Shaping a minibinder against a Sulfolobaceae PIN domain protein

The starting design is a 63-residue, three-helix minibinder set against a mostly helical face of a PIN domain-containing protein from Sulfolobaceae.

Target sequence: MSYVFDSSSIYKAFSFNKLNILGGNYTVILSKFELGNVIWKEVTIFKRITEGEGEKLYQFLLKVLETMNLEDVKYDEVEKIAIKNRISFYDASYVWLARNLSLPLITEDEKLRKKANGFVSVMSLEEIK

Starting binder: MSKKDKEKVEEIKDVIKVLKKIFKNNKGLLEALDKVEKEFEEYAKKNPLTDETVLKIFEKLFQ

Folding the sequences together gives this model.
Amino acid sequence: MSYVFDSSSIYKAFSFNKLNILGGNYTVILSKFELGNVIWKEVTIFKRITEGEGEKLYQFLLKVLETMNLEDVKYDEVEKIAIKNRISFYDASYVWLARNLSLPLITEDEKLRKKANGFVSVMSLEEIK
Amino acid sequence: MSKKDKEKVEEIKDVIKVLKKIFKNNKGLLEALDKVEKEFEEYAKKNPLTDETVLKIFEKLFQ
Repeated sequence: MSYVFDSSSIYKAFSFNKLNILGGNYTVILSKFELGNVIWKEVTIFKRITEGEGEKLYQFLLKVLETMNLEDVKYDEVEKIAIKNRISFYDASYVWLARNLSLPLITEDEKLRKKANGFVSVMSLEEIK
Repeated sequence: MSKKDKEKVEEIKDVIKVLKKIFKNNKGLLEALDKVEKEFEEYAKKNPLTDETVLKIFEKLFQ
């Protein structure tokens, strides 16, 4: 079965030992930017890794994304979803893609899972078997 | 091993080190990363390294 992953689930796939489930599945082009910001926080806010280490990790994440189908969205429809469901425009882009493809959305953001549950099928990484 | 293959080996080892730093409290992931590194090194002794083969080694571990 195919899935749409948001940036939270892509990043957390390492932590849950589920990296293998990403290849051939879907995400929004936005994930490149959101993952870049995750790395920026690891380096600058959390200071868990150095600048050089962050650059190497992001290069690796880009290779992982190359195994996935990165999709664009219909931005006017995303706006309607965001406003109606009281979620960010960014979250709505993943919800839109999941609905457009009739696929479950995989996210590690519990608030998004609660808010999107009635609109699309939403799961966590742990719920994928 | 070619110079290019040696550089790719070191690049992957660096990525594994970074992942271990970020996820240092995840014992299962640390063990998986050790296995990935070992399998990667053994593969590189016998085969050329490409981005595809590196990613497949990571994916194989998490099956």

Every structure and binding outcome here is a computational prediction, not a measurement.

Binder helix 1 lays Val15, Val18, Leu19 and Ile22 across a hydrophobic patch formed by target Phe14, Ile49, Leu57 and Phe60. Beside them, binder Asp14 and Lys21 make salt bridges with target Lys56 and Glu53, respectively. Phe23, in the following binder loop, rests on target Tyr11, Phe14 and Ser15. Helix 3 and the tail run from target Lys63 and Phe60 toward target Asn17, Leu19 and Asn20. Each round makes one or more swaps in the incumbent, the best binder so far.

1. V15I leaves predicted binding about the same. Valine and isoleucine both lean on target Phe60, so the extra carbon finds no new partner. The starting design remains the incumbent.

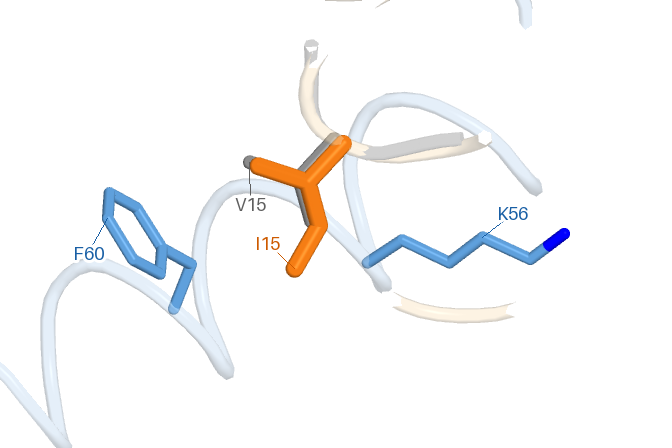
V15I beside target Lys56 and Phe60, with the old side chain gray, the new one orange and target residues blue. Throughout, dashed lines are the polar contacts of just the one model drawn; the text counts only contacts that most of the models share.

2. With V15I+F23W+E59F+Q63A, the modelled interface improves. Binder Glu59 met only target Asn20, whereas Phe59 also reaches target Leu19 and Thr67. Trp23 keeps the old ring's partners, Ile15 adds target Lys56, and Ala63 only grazes target Asn20, as glutamine did. Binder Asp14 and Leu19 lose their packing against target Lys56 and Leu57, respectively. Covering nonpolar surface with a ring at position 59 is a plausible source of the gain, though this round cannot separate the swaps. All four carry forward.

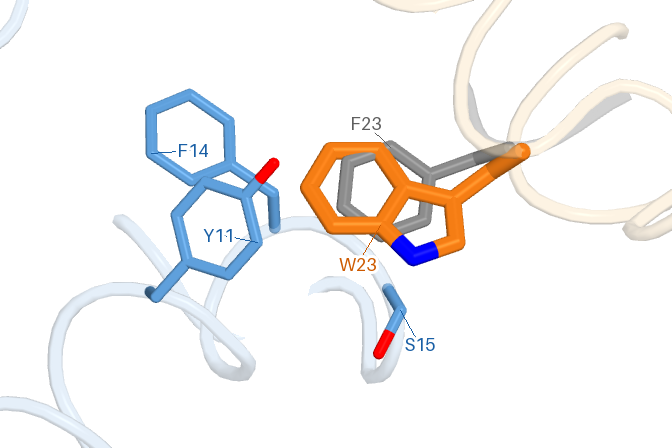
F23W with target Tyr11, Phe14 and Ser15.

3. E52K makes no appreciable difference to predicted binding. Neither side chain at this helix 3 position holds a contact with the target, which may be why reversing the charge matters so little. Binder Lys21 slips off target Ile49, and the swap is not kept.

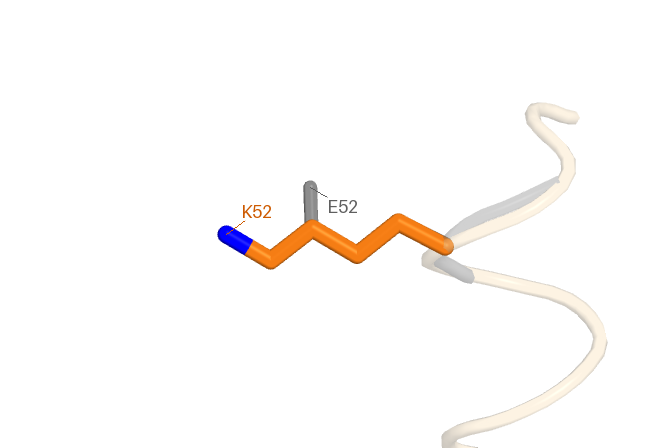
E52K, with no target residue near enough to draw.

4. I15F+V18N+A63S is predicted to diminish binding sharply. The variant cannot be placed reliably, so its contacts are unknown. In the incumbent, Ile15 meets target Lys56 and Phe60, and Val18 meets target Ile49, Glu53 and Leu57. A bulky ring could crowd the first site, and a polar amide could suit the second poorly. The incumbent stays.

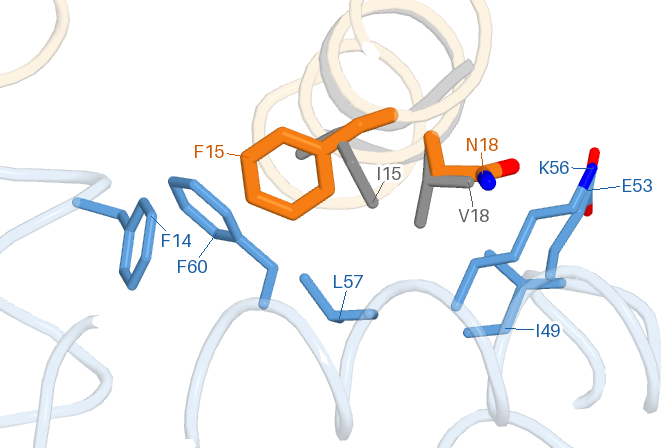
I15F+V18N laid onto the earlier design's pose, with target Phe14, Ile49, Glu53, Lys56, Leu57 and Phe60.

5. After G28K, predicted binding is essentially unchanged. Gly28 in binder helix 2 only brushes target Asn17, and lysine finds no lasting partner. Glycine stays.

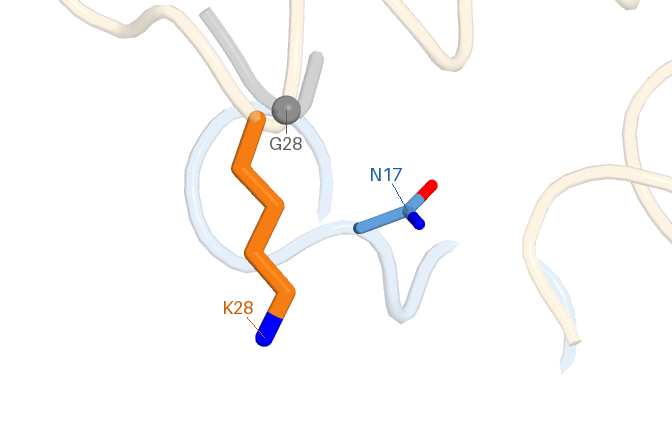
G28K near target Asn17.

6. Predicted binding is weaker with D14W. The indole lies against target Glu53 and Lys56, but the aspartate's salt bridge to Lys56 is gone, and binder Lys21 loses target Ile49. The charge pair seems worth more than added bulk on this charged stretch, and Asp14 is retained.

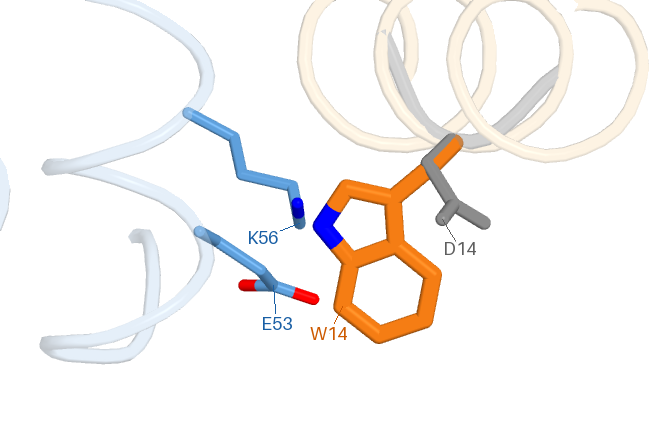
D14W with target Glu53 and Lys56.

7. With W23M+L29N+D51Y, the modelled interface deteriorates badly. No dependable binding arrangement emerges. Binder Trp23 and Leu29 had both covered target Phe14, while Asp51 had formed a salt bridge with target Lys63. Thinner hydrophobic cover, the missing charge or both could be responsible. None of the swaps is kept.

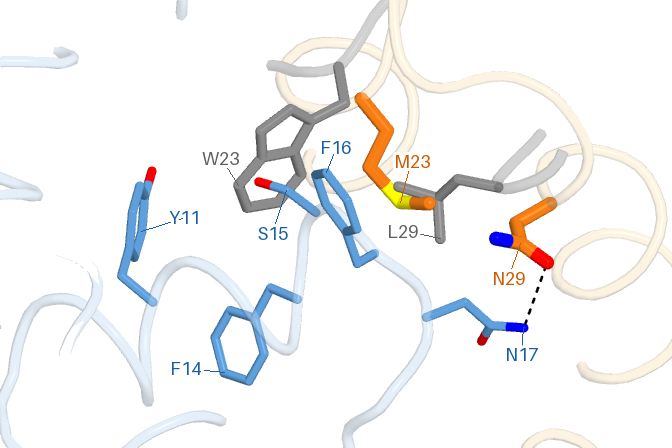
W23M+L29N with target Tyr11, Phe14, Ser15, Phe16 and Asn17.

8. V18I is predicted to boost binding. This helix 1 residue touches target Ile49, Glu53 and Leu57 both before and after, so its partners alone do not explain the gain. Isoleucine may simply fill the same space more snugly. It joins the incumbent.

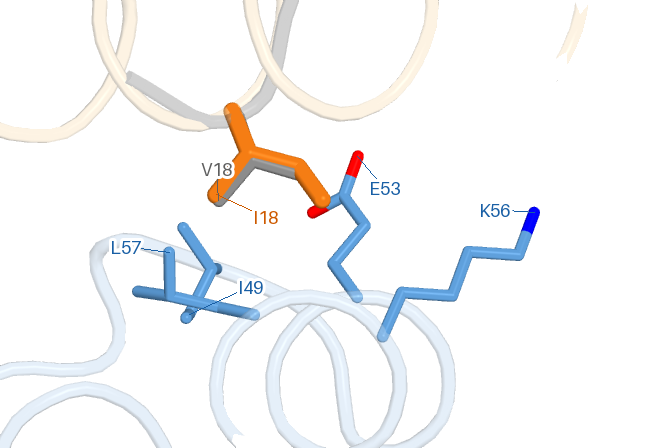
V18I among target Ile49, Glu53, Lys56 and Leu57.

9. I15E+G28H+A32N+F62Y gives far weaker predicted binding. The model has no convincing placement for this binder. Glutamate would put a charge where Ile15 covered target Phe60, and tyrosine would add a hydroxyl where Phe62 met target Asn17 and Leu19. Binder positions 28 and 32 had little or no contact, making them less obvious suspects. The incumbent holds.

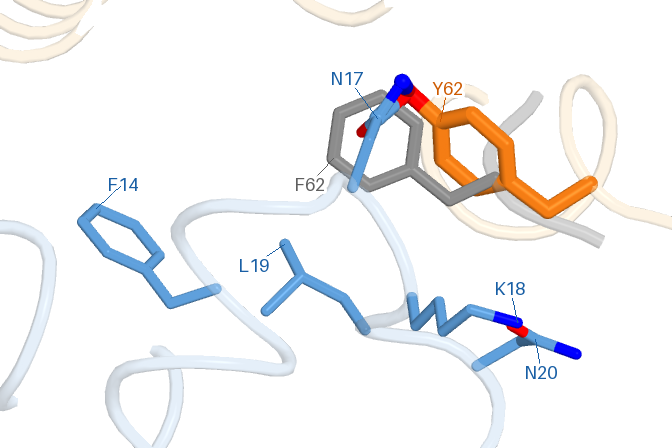
F62Y with target Phe14, Asn17, Lys18, Leu19 and Asn20.

10. With D5N+I16V+F62I, the modelled interface improves greatly. In the binder's tail, Ile62 keeps the ring's contacts with target Asn17 and Leu19, adds target Phe14, and makes backbone-to-backbone hydrogen bonds with target Leu19 and Asn20. Binder Leu55 also gains target Val64. A smaller side chain may let the two main chains approach and pair. Binder positions 5 and 16 have no steady contact before or after, though indirect effects remain possible. All three swaps carry forward.

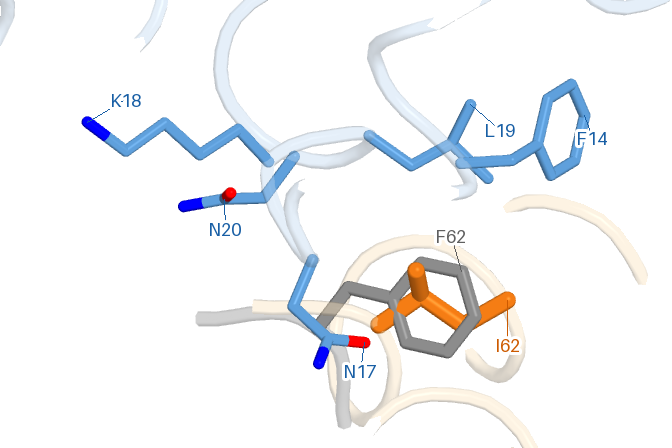
F62I beside target Phe14, Asn17, Lys18, Leu19 and Asn20.

11. E11L+F59V+I62L is predicted to diminish binding substantially. Val59 keeps target Leu19 and Asn20 but falls short of Val64 and Thr67. Leu62 loses target Phe14 and Asn17, and its backbone bonds shift to target Lys18 and Leu19. Binder position 11 stays out of contact, while Asp51 stops packing against target Lys63. Reduced coverage around the tail is a likely cause, and the set is dropped.

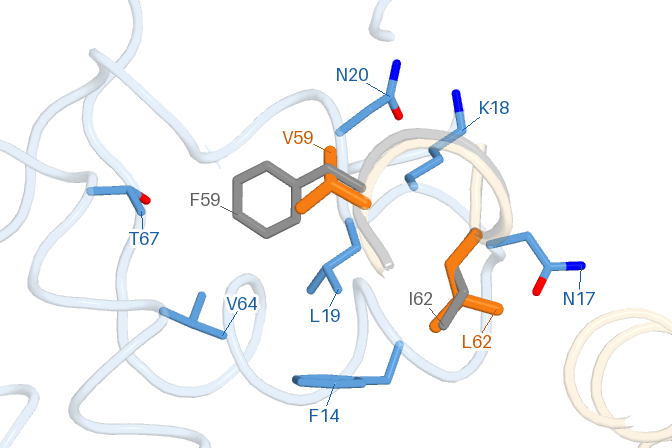
F59V+I62L with target Phe14, Asn17, Lys18, Leu19, Asn20, Val64 and Thr67.

12. F59I alone makes predicted binding weaker. Like valine, isoleucine holds target Leu19 and Asn20 but loses Val64 and Thr67. Binder Ile62 also gives up target Phe14 and its backbone bond to target Asn20. This suggests that the ring both spans the site and helps seat the tail. Phe59 stays.

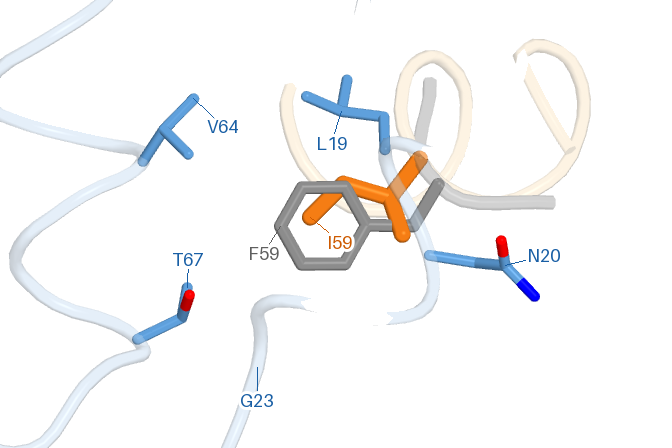
F59I with target Leu19, Asn20, Gly23, Val64 and Thr67.

13. Under L19V+L29R+A32I+I62R, the modelled interface deteriorates severely. There is no trustworthy complex to inspect. Binder Leu19, Leu29 and Ile62 had all converged on target Phe14, while Ala32 merely skimmed target Asn17. Shrinking one member of that hydrophobic cluster and charging the others probably disrupts it. Nothing carries forward.

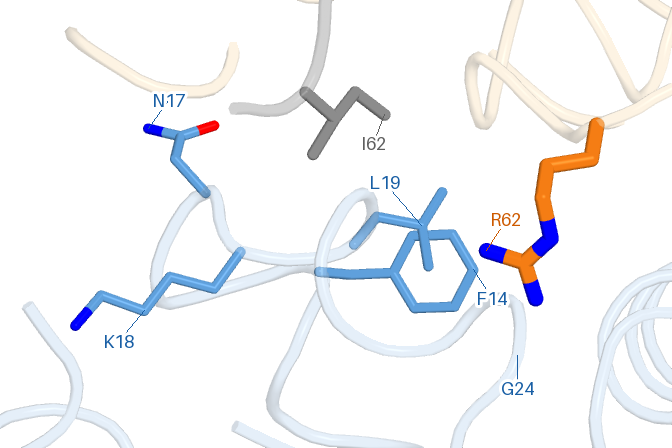
I62R laid onto the earlier design's pose, with target Phe14, Asn17, Lys18, Leu19 and Gly24.

14. L19F is predicted to diminish binding. Binder Leu19 touched only target Phe14, and the ring adds target Leu57 and Phe60. However, binder Ile62 loses target Phe14, so the larger residue may crowd a useful neighbour away. Reaching more residues need not mean a better fit. Leucine stays.

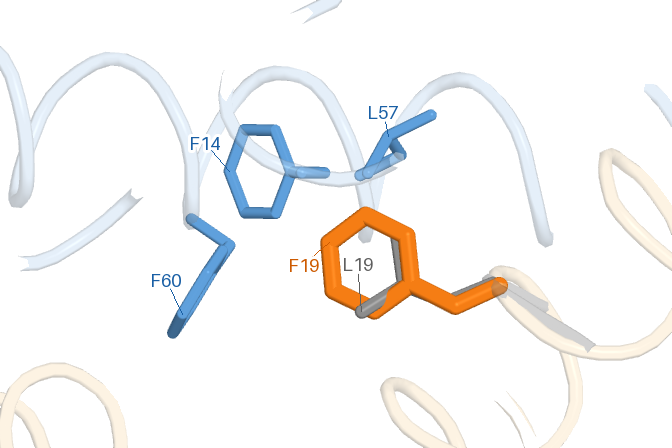
L19F among target Phe14, Leu57 and Phe60.

15. Predicted binding is much weaker with L29F+L55R+F58H+F59M. Leu55 had covered target Phe60, Lys63 and Val64, but arginine only grazes target Thr67. Met59 retains just target Asn20, and His58 offers target Phe60 a more polar ring. Phe29 adds target Ser15, yet binder Asn26 loses its hydrogen bond to that residue's backbone, and Ile15 loses target Lys56. Erosion of helix 3's hydrophobic face seems the likeliest explanation. The incumbent stands.

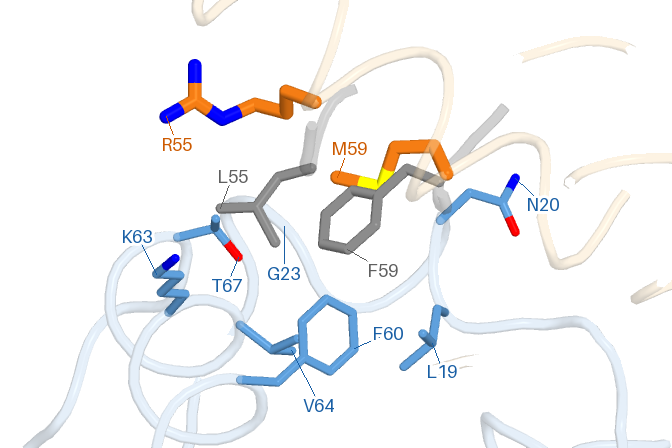
L55R+F59M with target Leu19, Asn20, Gly23, Phe60, Lys63, Val64 and Thr67.

16. I18Y+W23M+G28S+F59H is predicted to diminish binding heavily. The binder's position becomes too uncertain to read contacts. Tyrosine may overfill Ile18's site by target Ile49 and Leu57, while Met23 and His59 offer less hydrophobic surface than the rings they replace. Gly28 had hardly any contact. The swaps are discarded.

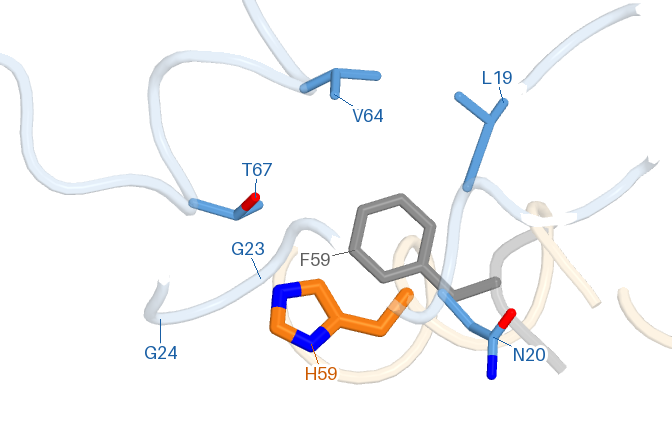
F59H with target Leu19, Asn20, Gly23, Gly24, Val64 and Thr67.

17. T53I leaves the modelled interface about level. Neither residue at this helix 3 position steadily engages the target, and threonine stays.

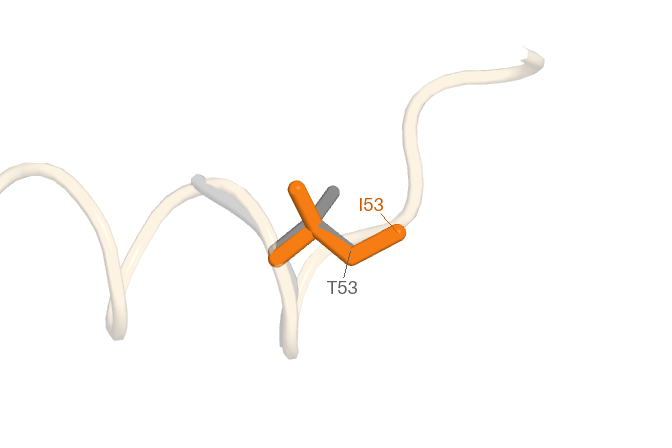
T53I, with no target residue close enough to show.

18. With W23F+K27E+A32S+F59Y, predicted binding holds roughly steady. Phe23 keeps target Tyr11 and Phe14 but loses Ser15. Tyr59 loses target Val64 and hydrogen-bonds to target Thr67. Binder Ser32 and the Ala63 backbone gain hydrogen bonds to target Asn17, while position 27 stays uninvolved. The new polar contacts may offset the lost packing. The incumbent is unchanged.

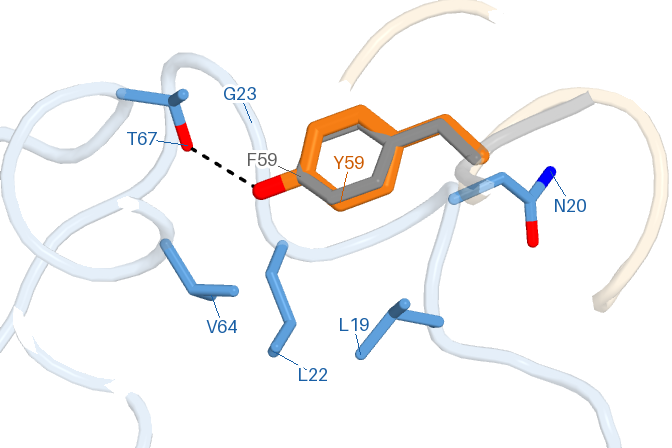
F59Y with target Leu19, Asn20, Leu22, Gly23, Val64 and Thr67.

The best design overall comes from round 10 and carries D5N+V15I+I16V+V18I+F23W+E59F+F62I+Q63A. Its interface is confidently modelled, and its predicted binding is far stronger than the starting design's.

Final binder: MSKKNKEKVEEIKDIVKILKKIWKNNKGLLEALDKVEKEFEEYAKKNPLTDETVLKIFFKLIA

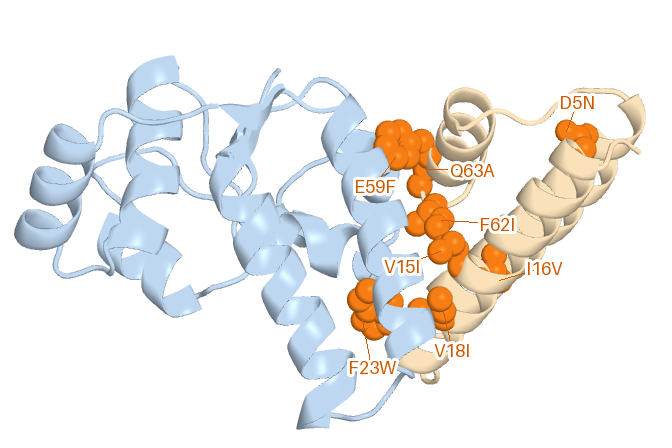
The final complex, with the target pale blue, the binder pale orange and side chains that differ from the start as orange spheres.

Against this target, the predictions favor a closely fitted hydrophobic face edged by salt bridges. On helix 1, that means valine or isoleucine at binder position 15 against target Phe60, and isoleucine at 18 against target Ile49 and Leu57. Target Phe14 is best surrounded by binder Leu19, Leu29, Ile62 and an aromatic residue at 23. On helix 3, binder Leu55 and Phe58 cover target Phe60, and a phenylalanine-sized ring at 59 reaches from target Leu19 to Thr67. The favored tail has isoleucine at 62, its backbone paired with target Leu19 and Asn20. Binder Asp14, Lys21 and Asp51 complement target Lys56, Glu53 and Lys63, although only Asp14 is tested alone.

The predictions argue against trading Asp14 for bulk, enlarging binder Leu19 to a ring or shortening the side chain at 59. They also disfavor charged or strongly polar residues within the hydrophobic face, though that evidence comes from combined swaps. Single swaps at binder positions with little target contact, such as 28, 52 and 53, offer no clear predicted gain.